The target is a DUF2267 domain-containing protein.

Target sequence: MALKEKFSTDDWTAVLQAPMLVGLAVTAADPGGLIGAVQESAAVASSVQQAEAGTIGAEIAEAYKTSEGRHAATDGVKPLVKGKKPAEISDAAIARVGEIVGMFDRTAPESASEFRTFLMDIATRVAEAAKEGGFLGFGGEPVSEPESKALDALRAKFQPQA

Starting minibinder sequence: NKEERRRRVRRRMRELVEEFVEEVKANPGLNGAERVKLAEKLGRKLAKVVEDEEELMEALIILLILVNVLALDPSELKEAVEYIFQ

Structure prediction before any mutation:
Amino acid sequence: MALKEKFSTDDWTAVLQAPMLVGLAVTAADPGGLIGAVQESAAVASSVQQAEAGTIGAEIAEAYKTSEGRHAATDGVKPLVKGKKPAEISDAAIARVGEIVGMFDRTAPESASEFRTFLMDIATRVAEAAKEGGFLGFGGEPVSEPESKALDALRAKFQPQA
Amino acid sequence: NKEERRRRVRRRMRELVEEFVEEVKANPGLNGAERVKLAEKLGRKLAKVVEDEEELMEALIILLILVNVLALDPSELKEAVEYIFQ
Repeated sequence: MALKEKFSTDDWTAVLQAPMLVGLAVTAADPGGLIGAVQESAAVASSVQQAEAGTIGAEIAEAYKTSEGRHAATDGVKPLVKGKKPAEISDAAIARVGEIVGMFDRTAPESASEFRTFLMDIATRVAEAAKEGGFLGFGGEPVSEPESKALDALRAKFQPQA
Repeated sequence: NKEERRRRVRRRMRELVEEFVEEVKANPGLNGAERVKLAEKLGRKLAKVVEDEEELMEALIILLILVNVLALDPSELKEAVEYIFQ
């Protein structure tokens, strides 16, 4: 678990929060209902659990196996919702993920592209999760316009800087 | 007043979440998809209780945390409830 060793405790906690924050950013952009929220939350969980061995995603998944890692991962989520409307929560989560990615870029640049890809894949799966199980022969409904805008905003945060 | 209403709603949400935890414990043989179905049942119950956007977002966060704990280690659900409602 070499990558954890490159981060301070606070910065590693922030890394562990990023998958949850990405899920929140997408879900809060268009809260379609609490049943959909379960399906989107399951997409976060499965994306972390299915992370490929030897990647930053797998190191995050390993951390999530302990109560300490799960608490670290969720500590940043509850404060974001207080006093905010859904769109504001989505914007705050996107901004926070951008800060975390910037810190990751500085701290572990050799894995930074991998981390961004992992997070963007989570965002995409979350946006598609409640759309699965639609009518016969196809997936669910298209990604909504607010969710598409949240994905674009995340994508912009993940652009390599010149 | 609205603060009293929100405290009653939050208390009701905790009751529903605790019922969910007991239902998962009573059904240890369920697979992951079946557990997600139980969480969807909780989501439907929470939807009937929440009355404003702040409560909706609180319920959403509850579900995000609980579904991830459920996927990783259902035996930790009770501890997760204490963490959520502290």

All structures and binding outcomes here are predictions from modeled complexes, not measurements.

## Leucine 63 to glycine

The variant with leucine 63 mutated to glycine was predicted to bind far more weakly than the starting sequence, which remained the working design. Leu63, on the binder's third helix, had rested against the target's Leu34 and Val38. With glycine, the binder could not be placed reliably. Losing a hydrophobic side chain and loosening the helix could both have contributed.

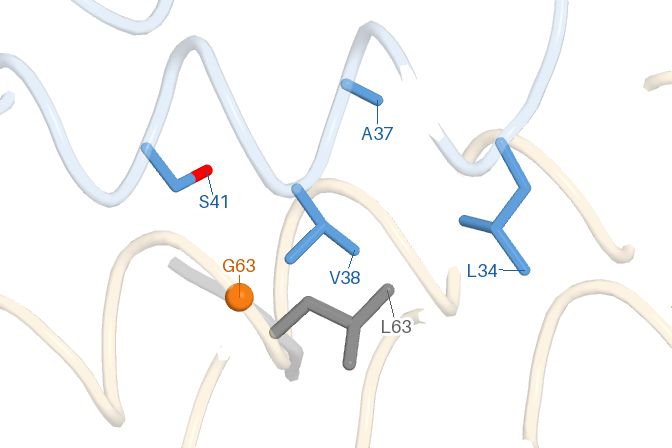
Leucine 63 to glycine, with the old side chain in gray, the new residue in orange, and target Leu34, Ala37, Val38 and Ser41 in blue. Dashes in these pictures mark polar contacts in a single prediction; the text counts only contacts that most of the models share.

## Methionine 57 to isoleucine, isoleucine 61 to valine

With methionine 57 changed to isoleucine and isoleucine 61 to valine, predicted binding stayed about level. On the third helix, residue 57 kept the target's Pro86 and Ile89 but lost Ala28, while residue 61 kept the target's Val77 and Val81 but lost Leu24. This nonpolar patch seemed to tolerate a shorter reach. The pair was not adopted.

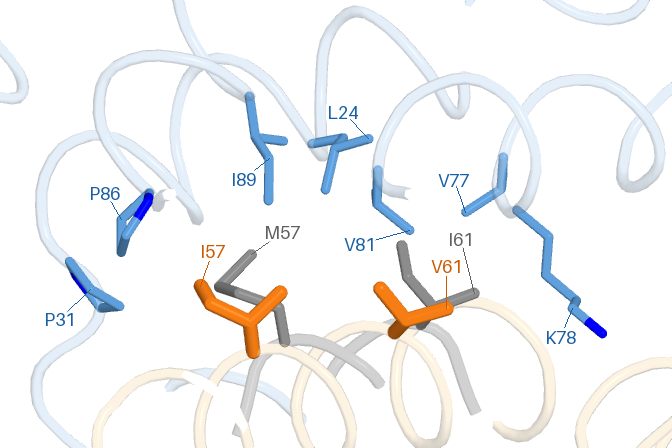
Methionine 57 to isoleucine and isoleucine 61 to valine, with target Leu24, Val77, Val81, Pro86 and Ile89.

## Glutamine 86 to tyrosine

Mutating glutamine 86 to tyrosine gave a weaker predicted binder, which was dropped. At the binder's C-terminus, either residue only grazed the target's Lys78, so local contacts do not explain the result. Farther away, contacts were both gained and lost, with binder Ile61 leaving target Leu24 and Val77.

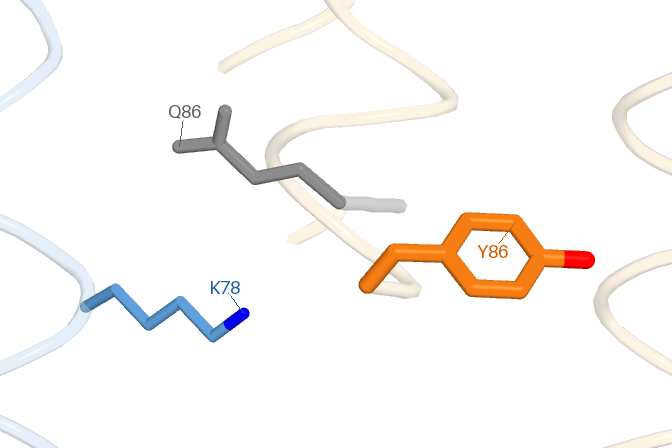
Glutamine 86 to tyrosine, beside target Lys78.

## Alanine 39 to isoleucine, methionine 57 to isoleucine

The variant combining alanine 39 to isoleucine with methionine 57 to isoleucine lost much of its predicted strength and was discarded. Residue 39, on the second helix, touched the target's Val38 before and after, while residue 57 again lost target Ala28. Since Ile57 had been tolerated in another pairing, suspicion fell on Ile39, whose branching near the backbone may have fitted poorly. Neither mutation was tested alone.

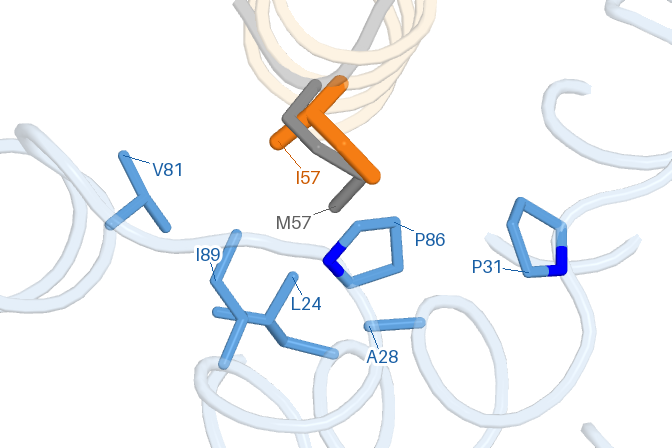
Methionine 57 to isoleucine, near target Ala28, Pro86 and Ile89.

## Leucine 63 to phenylalanine

With leucine 63 mutated to phenylalanine, predicted binding dropped sharply, so leucine stayed. The ring still met the target's Leu34 and Val38, but binder Glu40 lost its hydrogen bond to target Gln39, and binder Ile61 lost target Leu24. Together with the glycine result, this suggested a site sensitive to size and shape.

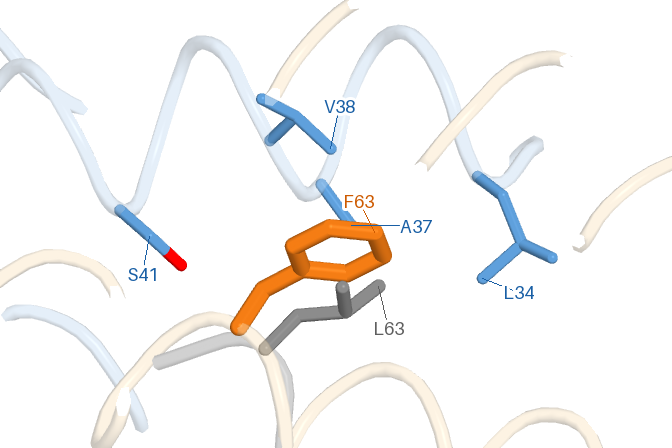
Leucine 63 to phenylalanine, near target Leu34 and Val38.

## Leucine 64 to glutamine

Changing leucine 64 to glutamine produced a stronger predicted binder, which became the working design. On the third helix, leucine had lain against the target's Met20, Ser41 and Val44. Glutamine gave up Val44 but added a hydrogen bond to the backbone of Met20. Its amide may have helped in this setting by finding a polar partner within a largely hydrophobic patch.

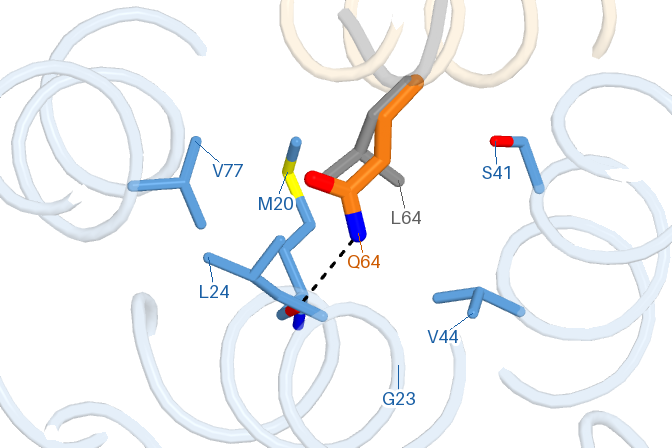
Leucine 64 to glutamine, among target Met20, Ser41 and Val44.

## Alanine 71 to threonine, glutamate 79 to histidine

The variant carrying alanine 71 to threonine and glutamate 79 to histidine lost predicted strength against the working design and was set aside. Residue 71, late in the third helix, traded a backbone hydrogen bond to target Gln49 for contact with target Ala45. On the fourth helix, Glu79 had hydrogen-bonded to target His71, whereas histidine found no lasting partner. Either loss could have mattered.

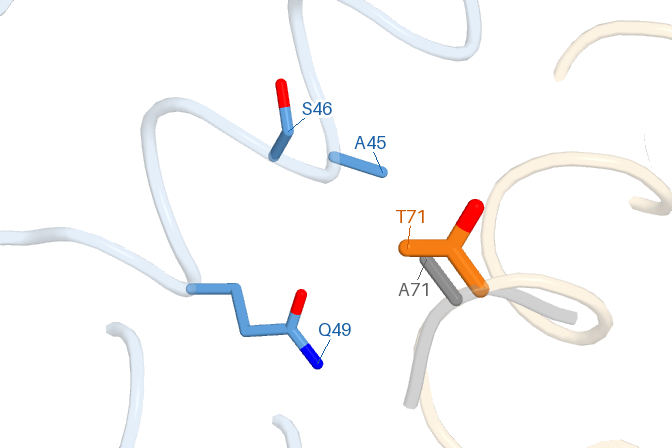
Alanine 71 to threonine, with target Ala45, Ser46 and Gln49.

## Glutamate 79 to aspartate

When glutamate 79 was shortened to aspartate, predicted binding fell, and glutamate was retained. Both the negative charge and the hydrogen bond to the target's His71 survived, so the contacts offer no clear explanation.

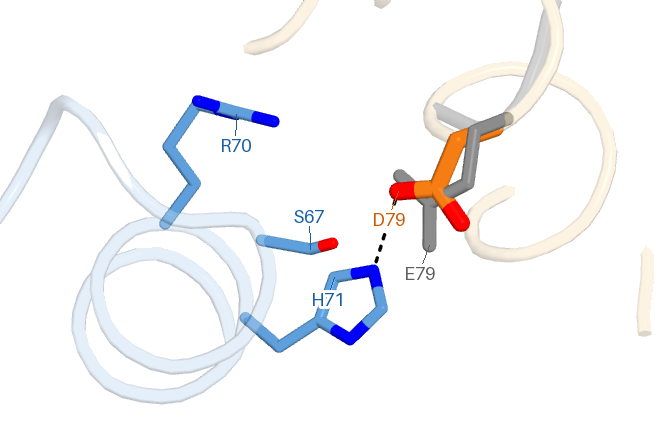
Glutamate 79 to aspartate, near target Ser67, Arg70 and His71.

## Alanine 39 to leucine, glycine 43 to arginine

Mutating alanine 39 to leucine and glycine 43 to arginine gave a binder predicted to be comparable to the working design. Leu39 still touched target Val38. Nearby on the second helix, Arg43 spread across the target's Leu34, Ile35 and Val38, where glycine had only brushed Leu34. However, binder Glu40 and Arg44 lost target Ile35, and binder Leu63 lost target Leu34. New contacts apparently just replaced old ones, and neither mutation was kept.

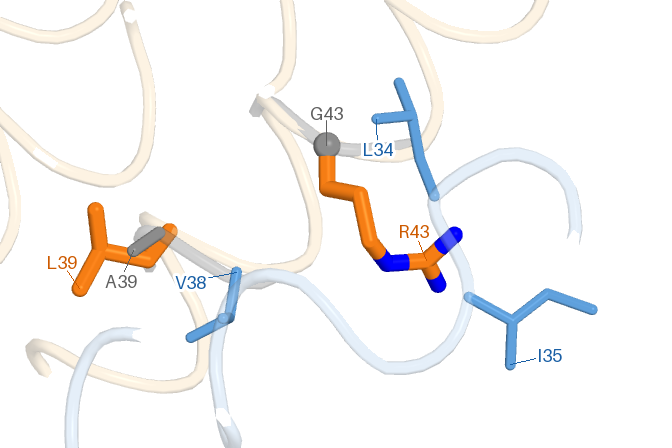
Alanine 39 to leucine and glycine 43 to arginine, with target Leu34, Ile35 and Val38.

## Leucine 60 to lysine, isoleucine 61 to valine

The variant with leucine 60 changed to lysine and isoleucine 61 to valine gained predicted strength, and both mutations were carried forward. Lys60 preserved leucine's contacts with the target's Thr27 and Ala37, added Leu34, and hydrogen-bonded to the backbone of Thr27, Asp30 and Gly32. Val61 kept the target's Leu24 and Val77 while exchanging Lys78 for Val81.

Lysine plausibly suits this spot, where a target helix gives way to a loop: its carbon chain can pack while its charged tip meets exposed carbonyls. Still, the gain belonged to the pair.

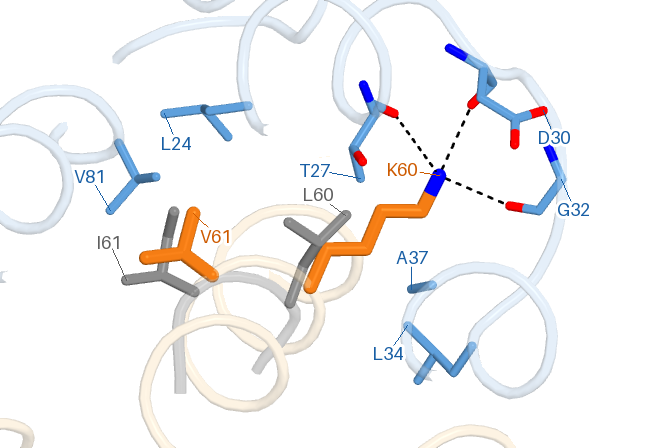
Leucine 60 to lysine and isoleucine 61 to valine, with target Leu24, Thr27, Asp30, Gly32 and Val81.

## Leucine 72 to tryptophan

With leucine 72 mutated to tryptophan, predicted binding rose, and Trp72 joined the working design. At the end of the third helix, leucine had touched the target's Gln49, Tyr64 and Arg70. Tryptophan held these and also reached the target's Val48, Ala61 and Lys65. Its broad ring probably covered surface that leucine left open. The gain came even though binder Glu79 lost its hydrogen bond to target His71.

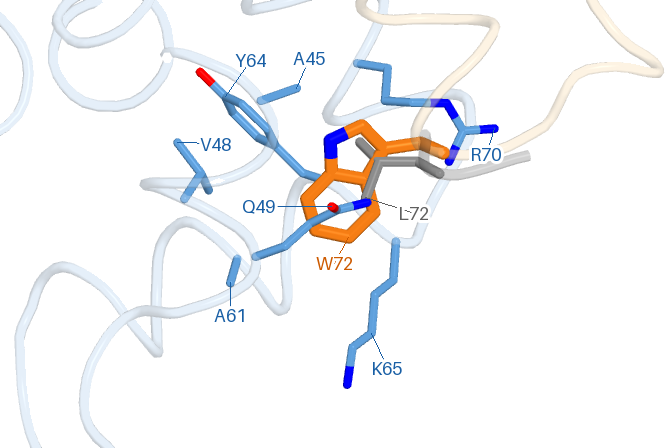
Leucine 72 to tryptophan, among target Val48, Gln49, Ala61, Tyr64, Lys65 and Arg70.

## Alanine 71 to lysine

Changing alanine 71 to lysine yielded a binder of similar predicted strength, and alanine stayed. Lysine kept the backbone hydrogen bond to target Gln49, touched target Ala45 and hydrogen-bonded to target Ser46. Those additions may have been offset by losses elsewhere, including the salt bridge from binder Asp73 to target Arg70.

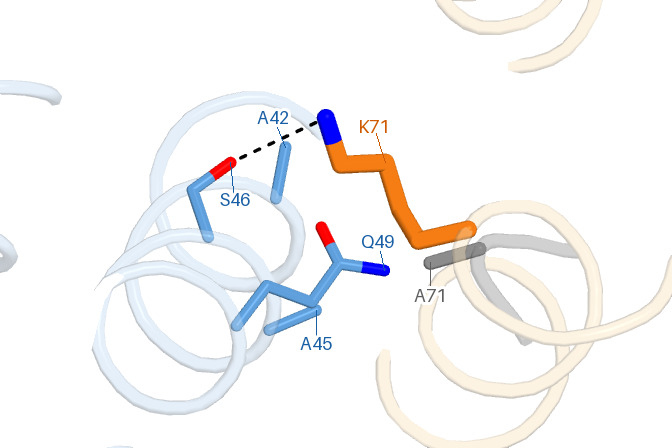
Alanine 71 to lysine, near target Ala45, Ser46 and Gln49.

## Glutamine 64 to leucine

The variant returning glutamine 64 to leucine roughly kept the working design's predicted strength, so glutamine remained. Leucine lost the target's Met20, including the backbone hydrogen bond, but kept Ser41 and reached Leu24 and Val77. Glutamine's earlier advantage thus seemed to depend on context: with positions 60, 61 and 72 changed, hydrophobic packing served about as well.

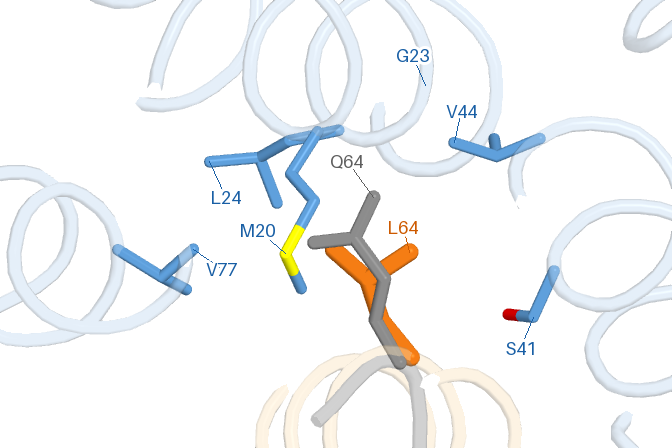
Glutamine 64 to leucine, among target Met20, Leu24, Ser41 and Val77.

## Tyrosine 83 to leucine

With tyrosine 83 mutated to leucine, predicted binding held about steady, and the mutation was not kept. On the fourth helix, tyrosine had made hydrogen bonds with the target's Thr74, Asp75 and Lys78, while leucine simply leaned on target His71. That polar network may have added little net benefit, perhaps because water competes for the same groups.

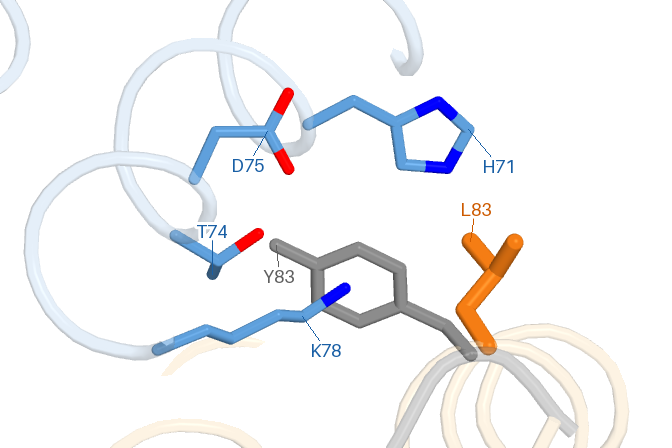
Tyrosine 83 to leucine, with target His71, Thr74, Asp75 and Lys78.

## Glutamate 58 to aspartate, isoleucine 65 to methionine

Mutating glutamate 58 to aspartate and isoleucine 65 to methionine gave a comparable predicted binder, leaving the working design unchanged. On the third helix, the shorter Asp58 nearly lost touch with target Val81, while Met65 kept target Thr74 and extended to Lys78. The effects may have been small or may have canceled.

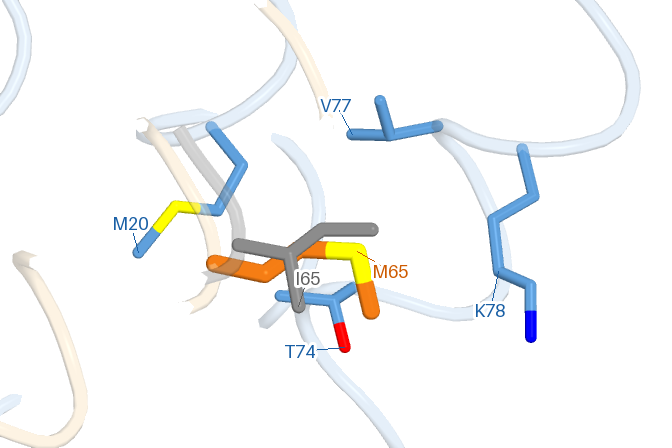
Isoleucine 65 to methionine, near target Thr74 and Lys78.

## What this target wants

The best design overall carried leucine 60 to lysine, isoleucine 61 to valine, leucine 64 to glutamine and leucine 72 to tryptophan. It was predicted to bind far better than the start, with a confidently modeled interface.

Final sequence: NKEERRRRVRRRMRELVEEFVEEVKANPGLNGAERVKLAEKLGRKLAKVVEDEEELMEAKVILQILVNVLAWDPSELKEAVEYIFQ

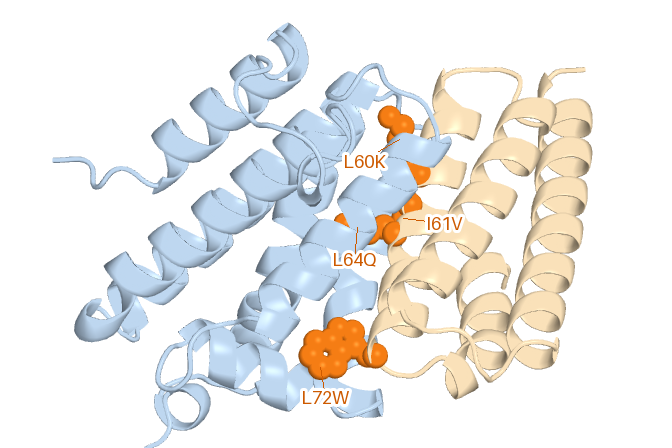
The final complex, with the target in pale blue, the binder in pale orange and side chains that differ from the start as orange spheres.

The predictions favor an interface carried by the binder's third helix. They prefer leucine at 63 against target Leu34 and Val38, and a broad aromatic at 72 beside target Val48 and Tyr64. They also favor lysine at 60, reaching the target's backbone around Asp30, paired with valine at 61. Position 64 accepts glutamine or leucine in the final context, while 57, 65 and 83 appear to tolerate other hydrophobic side chains.

The predictions argue against removing the side chain at binder position 63 or swapping in a bulky ring, shortening Glu79, or placing tyrosine at 86. They also disfavor pairing Ile39 with Ile57, or Thr71 with His79. Extra contacts alone are a poor guide, since gains at one residue often came with losses at its neighbors.